Shaping a nanobody against a bacterial Rrf2 regulator

The target was a bacterial transcriptional regulator of the Rrf2 family, possibly one domain of a longer protein. The site was a patch of short strands and neighboring loops, and the binder was a nanobody of 118 residues. All structures and binding effects here came from computation, and none was measured.

Target sequence: MSNIIKISEAASMAIHAMVFLAGESGRIVPSREIATTLRSSEAHLSKVMQRLAKAGLVSSMRGPKGGFVLKRSAREISLLEVYEAIEGRLEETKCLLGQPICHGGRCIFGDLLKQVDQQTREYLSRNMLSDLVSVFEG

Starting nanobody: QVQLQESGGGLVQAGGSLRLSCAASGTTFSIYLMGWYRQAPGKERELVAGITTGDVTFYADSVKSRFTISRDNAKNTVYLQMNSLKPEDTAVYYCAAYKTGYSDPKYWGQGTQVTVSS

Predicted starting complex, target first:
Amino acid sequence: MSNIIKISEAASMAIHAMVFLAGESGRIVPSREIATTLRSSEAHLSKVMQRLAKAGLVSSMRGPKGGFVLKRSAREISLLEVYEAIEGRLEETKCLLGQPICHGGRCIFGDLLKQVDQQTREYLSRNMLSDLVSVFEG
Amino acid sequence: QVQLQESGGGLVQAGGSLRLSCAASGTTFSIYLMGWYRQAPGKERELVAGITTGDVTFYADSVKSRFTISRDNAKNTVYLQMNSLKPEDTAVYYCAAYKTGYSDPKYWGQGTQVTVSS
């Protein structure tokens, strides 16, 4: 699946996992339960959760009753922080070709790339995990 | 190099309360996820409650709303307030400290007995 917005499958999974954990505050959530909820393999989820743990966003607990918890309050973690834990810093896209071939004049896309990047950053930074916990209700 | 010492256990009637304390020595307490585990006779040791380095708390379903974990980093102490105790809560309670990341608890206390009579 391709997107005009730079959100990889891994970043999307990370964001959904973190919002799910935010809604399950107060308990350890097993890896299998997260994987089932996201309709993903445990192997793929494990790689994403390891990166989130390395970034200090979750704590993992081993054993048959183990799983994951948020390391910090859901009110303090933005979607941008989760995105950047997976993708690295969100930066402006200057050219879709990677290397400009234009002669320094107008870009064929005008300001579209800048506007998309700015709106994406603004949306991700203003939305905290706690704002989004109702997504998994019902 | 980290030593954990539990206190506050004892005998209590069902419906009663106890407060467990776990004092840590030998390191900076605030860098560890701290937990309380318990082990009843004939059963495996199980997590009861935990608190992250960011003060997020979590509980086993069996004790949720009855038990409260807290920590005082200045005193290097973690507490477990146990209310509305039931005979099923009878166990040896262990304090544990997790090194950050992905492992089992690195340090364990010696345990304190909690006995709840009916």

On the target, the strands supplied Ser59, Ser60, Val69 and Leu70, while the loops supplied Gly26 to Ile28, Met61, Arg62, Lys65 and Lys71 to Ser73. Numbering runs sequentially along each chain, with no antibody scheme. Each trial was made from the running best and compared with it, beginning with the starting nanobody.

Trial 1 changed Gly54 to Val in the nanobody's CDR2 loop, and the variant was predicted to bind far more weakly. The glycine had only grazed the target's Lys71, yet with valine no reliable binding pose emerged. Glycine takes little room and allows backbone angles that a branched residue resists, so either crowding or loop strain could have been responsible. The swap was dropped.

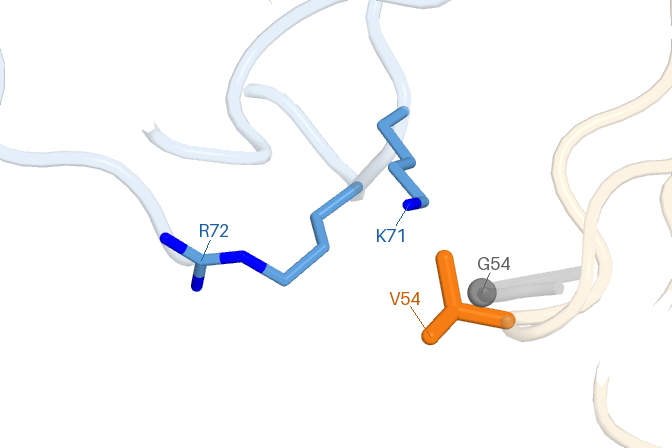
Gly54 to Val, laid onto the earlier pose near the target's Lys71 and Arg72, with the old side chain gray, the new one orange and target residues blue. These views use one predicted model apiece and draw its polar contacts as dashes; the text counts only contacts that most of the models share.

Trial 2 paired Gly54 to Val with Asp104 to Ser in CDR3. Predicted binding was again far weaker, and the start remained the running best. Asp104 had rested against the target's Arg62, and serine removed its complementary charge, but the model offered no trustworthy complex to inspect. Since valine alone had already caused a large loss, little could be learned about the serine.

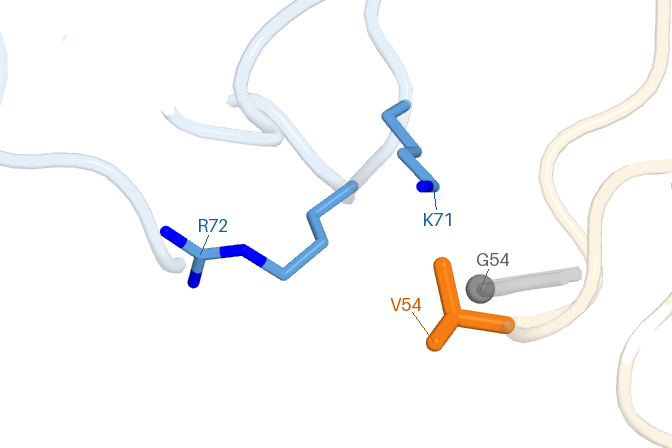
Gly54 to Val, laid onto the earlier pose beside the target's Lys71 and Arg72.

In trial 3, CDR3's Tyr102 became Asp, and the nanobody was predicted to bind more tightly. Both side chains merely brushed the target's Ser60, so direct contacts did not explain the gain. A negative charge may have suited a surface rich in lysine and arginine. This design became the running best.

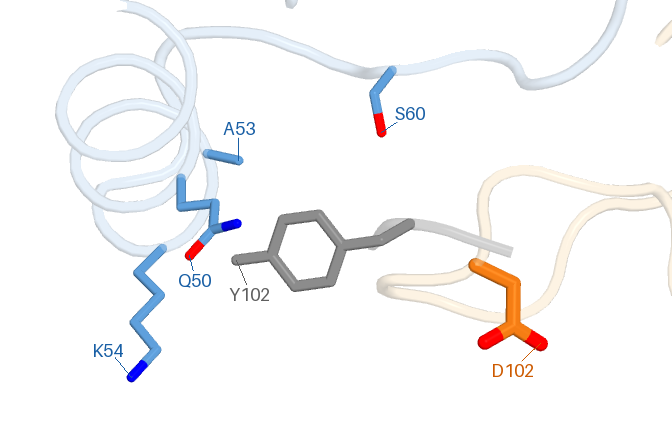
Tyr102 to Asp, with the target's Gln50, Ala53, Lys54 and Ser60.

Trial 4 swapped Thr57 to His in CDR2 and left predicted binding about the same. Each residue had only a glancing contact with the target's Gly26, suggesting that the larger ring found nothing new to engage. Threonine stayed.

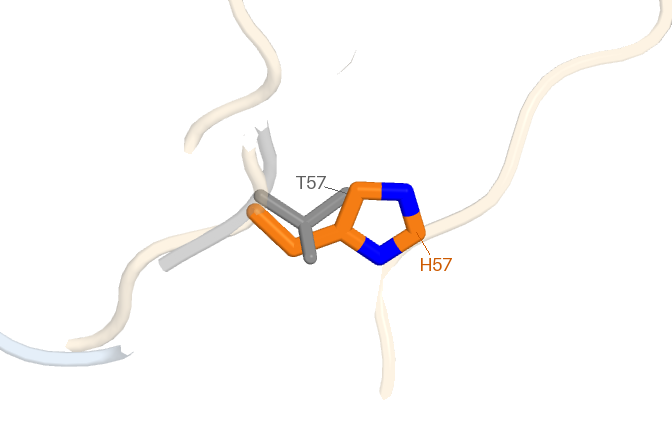
Thr57 to His, with no target residue close enough to be drawn.

Next door, trial 5 changed Val56 to Ile, which was predicted to bind much more weakly. Valine had nestled against the target's Leu70, Lys71 and Arg72, whereas the isoleucine variant could not be placed with confidence. The two are both branched and nonpolar and differ by just a methylene group, which hinted at a very snug fit. Valine was kept.

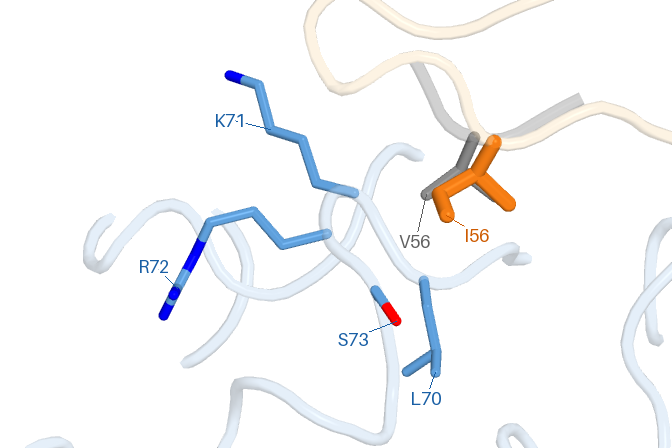
Val56 to Ile, with the target's Leu70, Lys71, Arg72 and Ser73.

Trial 6 took Thr52 to Gln, also in CDR2, and the prediction was for weaker binding. Threonine had leaned on the target's Lys71 and hydrogen-bonded to its backbone. Glutamine still touched that lysine but bonded instead to the target's Ser59 and the backbone of Leu70.

The surroundings shifted too. The nanobody's Tyr32 and Leu47 picked up contacts with the target's Lys71 and Met61, respectively, while its Val56 lost Lys71 and its Phe58 lost Arg27. The longer side chain seemed to have unsettled the fit by more than its new bonds could repay, and it was discarded.

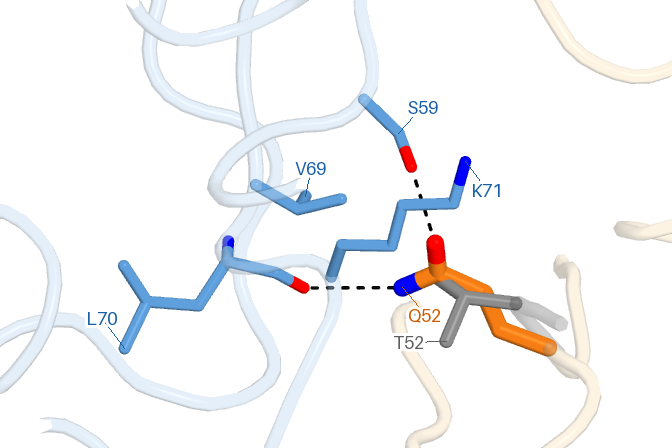
Thr52 to Gln, with the target's Ser59, Val69, Leu70 and Lys71.

With Thr100 to Ser in CDR3, trial 7 was predicted to bind about as tightly as the running best. Threonine had made no consistent contact, and serine only skimmed the target's Lys71. The missing methyl group apparently mattered little, and the running best stood.

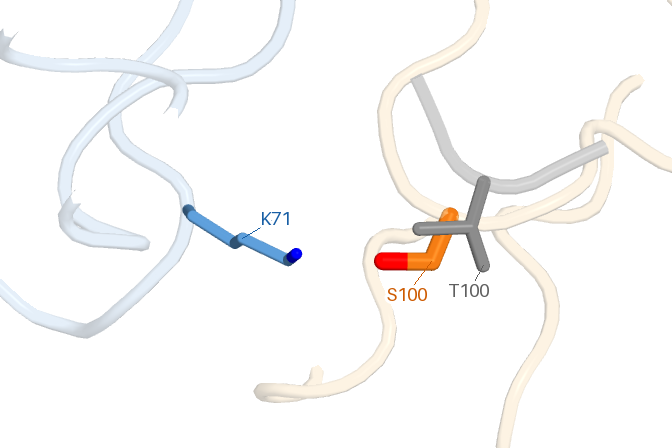
Thr100 to Ser, near the target's Lys71.

Trial 8 changed Gly54 to Met, and predicted binding fell sharply. The glycine's light touch on the target's Lys71 gave way to a complex too uncertain to interpret. Methionine is flexible and unbranched, so valine's branching was unlikely to be the whole problem. The position probably needed glycine's small size or backbone freedom, and glycine stayed.

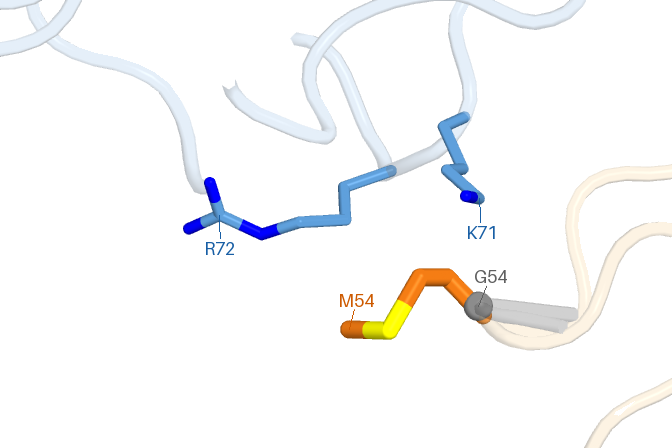
Gly54 to Met, laid onto the earlier pose by the target's Lys71 and Arg72.

Trial 9 combined Phe58 to Tyr in CDR2 with Asp104 to Ile, a pair predicted to bind far more weakly. Phe58 had spread across the target's Gly26, Arg27, Ile28, Met61 and Val69, and Asp104 had formed a salt bridge with the target's Arg62. No dependable pose survived. Tyrosine might have pushed a hydroxyl into a largely nonpolar patch, and isoleucine could not pair with a charge, but the two effects were inseparable. Neither swap was kept.

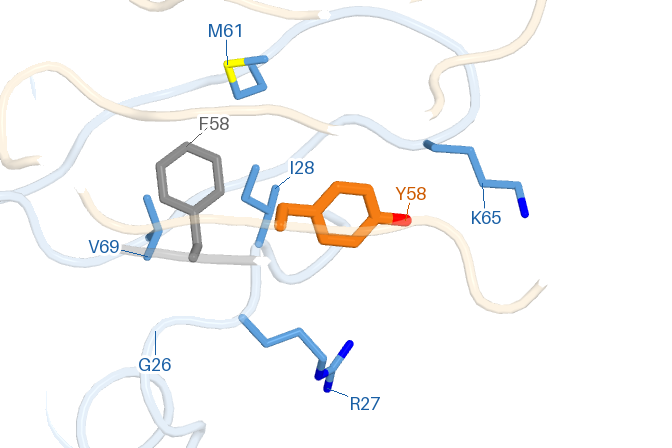
Phe58 to Tyr, with the target's Gly26, Arg27, Ile28, Met61, Lys65 and Val69.

Trial 10 made two CDR3 swaps, Thr100 to Ser and Ser103 to Gln, and tighter binding was predicted. Ser100 again just reached the target's Lys71. Ser103 had hydrogen-bonded to the target's Ser60 and touched Met61 and Arg62. Gln103 lay against Ser60 and Arg62, preserving a backbone-to-backbone hydrogen bond with the arginine.

Because Ser100 alone had been neutral, glutamine was the likelier source of the gain, although the contacts did not show why and the swaps might have cooperated. Both entered the running best.

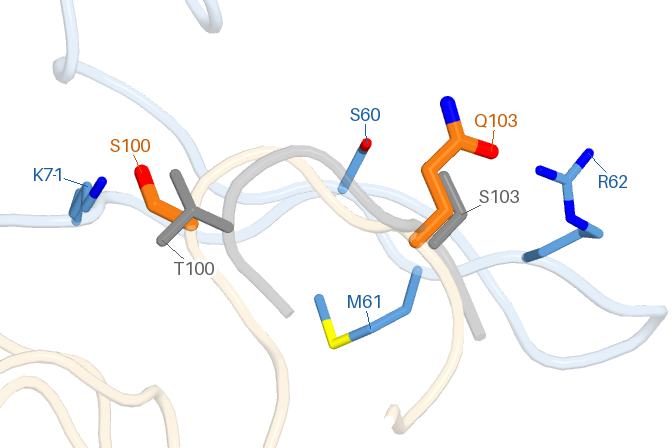
Ser103 to Gln and Thr100 to Ser, with the target's Ser60, Met61, Arg62 and Lys71.

In trial 11, Phe58 to Ile came with Asp104 to Gly, and the result was much weaker predicted binding. Isoleucine touched the target's Gly26, Arg27 and Ile28 but missed Met61 and Val69, which the ring had reached. Glycine gave up the salt bridge and hardly met the target's Arg62.

Elsewhere, the nanobody's Ser100 and Gly101 gained hydrogen bonds to the target's Ser60, while its Gln103 slipped off that residue. The framework also lost ground, with Glu46 losing its salt bridge to the target's Lys65 and Leu47 leaving the target's Ile28. Either swap could have driven this rearrangement, and both were dropped.

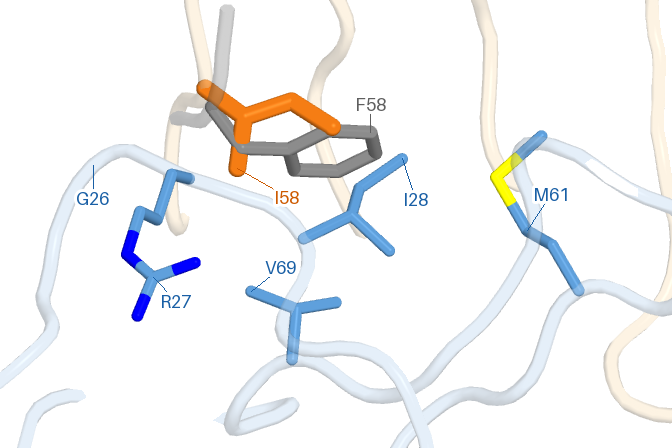
Phe58 to Ile, with the target's Gly26, Arg27, Ile28, Met61 and Val69.

Trial 12 changed Gln103 to Asp with no clear change in predicted binding. Aspartate formed a salt bridge with the target's Arg62 but lost glutamine's backbone bond to it and the contact with the target's Ser60. The nanobody's Tyr98 gained a hydrogen bond to that arginine's backbone, while Asp104 let go of the arginine altogether. The salt bridge had in effect moved to a neighbor, which may explain the even result. Glutamine remained.

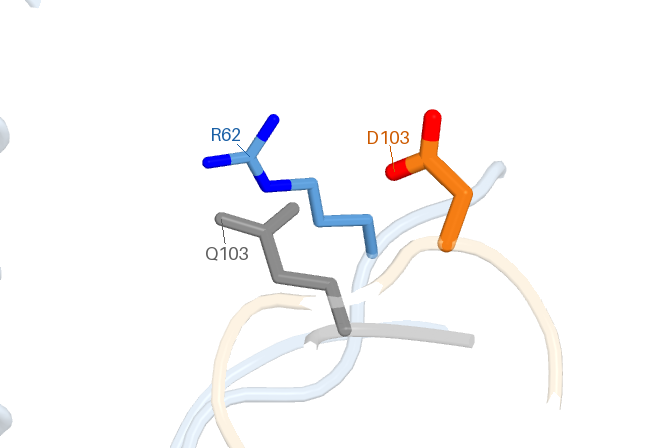
Gln103 to Asp beside the target's Arg62, with the old binder laid onto the new pose.

Trial 13 swapped Lys106 to Gly in CDR3, and this variant was predicted to bind more tightly. Neither residue made lasting contact with the target, so the cause was presumably indirect. Removing a positive charge may have eased repulsion from the basic site, or glycine may have let the loop settle differently. The swap joined the running best.

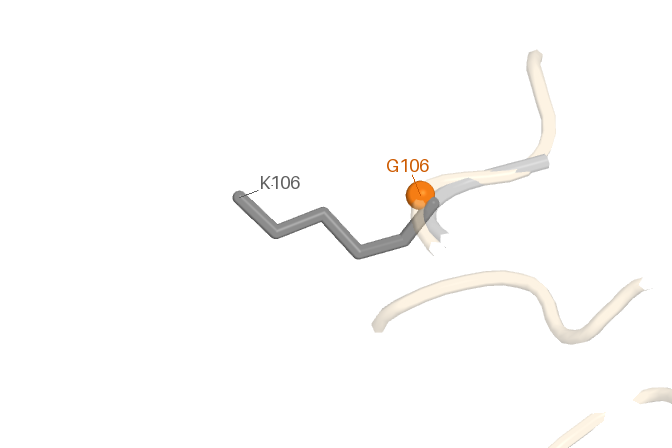
Lys106 to Gly, with no target residue near enough to be drawn.

Trial 14 joined Leu33 to Arg in CDR1 with Thr52 to Ser, and predicted binding was far weaker. Leucine had sat lightly by the target's Ser59, and threonine had held the target's Lys71 through side-chain contact and a hydrogen bond to its backbone. The variant yielded no convincing pose. Arginine brought bulk and positive charge toward a basic surface, while serine kept the hydroxyl but lost a methyl group. Either could have hurt, and neither was carried forward.

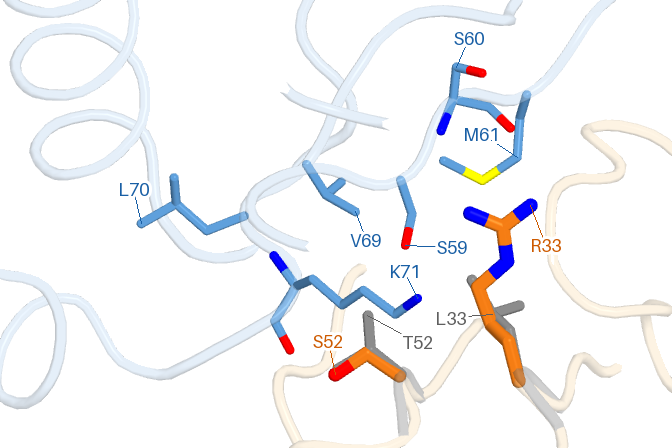
Thr52 to Ser and Leu33 to Arg, laid onto the earlier pose with the target's Ser59, Ser60, Met61, Val69, Leu70 and Lys71.

Trial 15 changed Gln103 to Ser and Gly106 to Leu, giving a design predicted to bind more weakly. In the running best, glutamine had hydrogen-bonded to the target's Ser60 and Arg62 and also rested on Met61. Serine retained only the contact and backbone bond with Arg62, and a new hydrogen bond from the nanobody's Ser100 to the target's Lys71 did not appear to compensate. Leu106, like glycine, stayed clear of the target. The loss fitted a preference for glutamine over serine, but leucine could also have altered the loop. Both swaps were set aside.

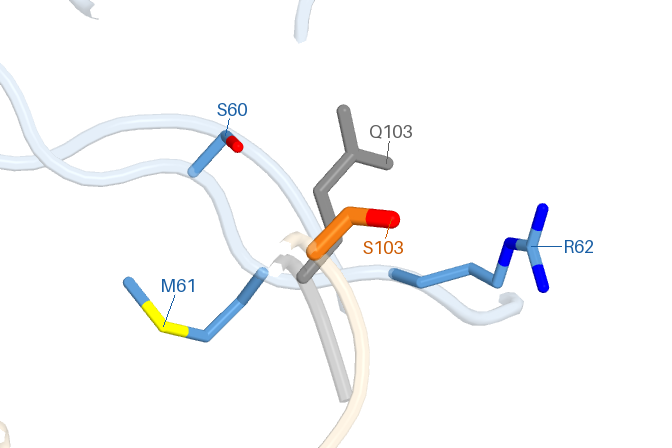
Gln103 to Ser, with the target's Ser60, Met61 and Arg62.

The best design overall was the one from trial 13, carrying Thr100 to Ser, Tyr102 to Asp, Ser103 to Gln and Lys106 to Gly, all in CDR3. It was predicted to bind far more tightly than the start, with moderate confidence in the modelled interface.

Final nanobody: QVQLQESGGGLVQAGGSLRLSCAASGTTFSIYLMGWYRQAPGKERELVAGITTGDVTFYADSVKSRFTISRDNAKNTVYLQMNSLKPEDTAVYYCAAYKSGDQDPGYWGQGTQVTVSS

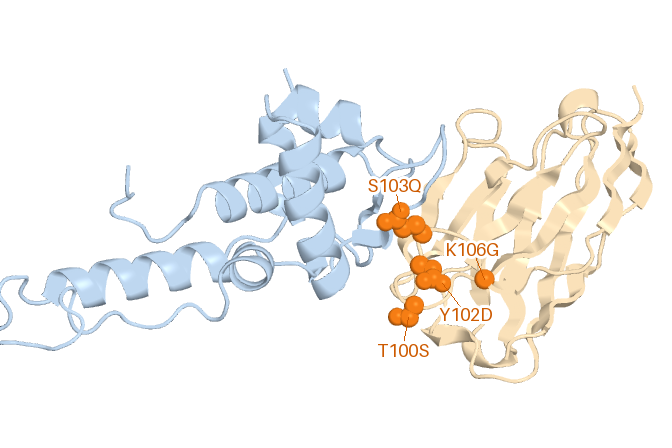
The whole final complex, with the target pale blue, the nanobody pale orange and the side chains that differ from the start as orange spheres.

Against this target, the predictions favored keeping the nanobody's CDR2 compact: a short, hydrogen-bonding Thr52, a Gly54 whose backbone bonded to the target's Lys71, and a small nonpolar Val56 against the target's Leu70 to Arg72. Larger residues were disfavored at all three. Phe58 supplied an aromatic ring spanning the target's Arg27, Ile28, Met61 and Val69, though it was never swapped alone. Untested supporting contacts came from the nanobody's Glu46, Leu47, Tyr59 and Tyr98, which met the target's Lys65, Ile28, Gly26 and Met61, respectively.

In CDR3, the predictions favored a polar residue at 103, with glutamine and aspartate about equal, and an acidic partner for the target's Arg62, supplied by Asp104 in the best design. They also preferred aspartate to tyrosine at 102 and glycine to lysine at 106, both making the nanobody less positive. The main things they advised against were added bulk in CDR2 beside the target's Lys71 and, more tentatively, losing the ring at 58 or leaving the target's Arg62 without a negative charge nearby.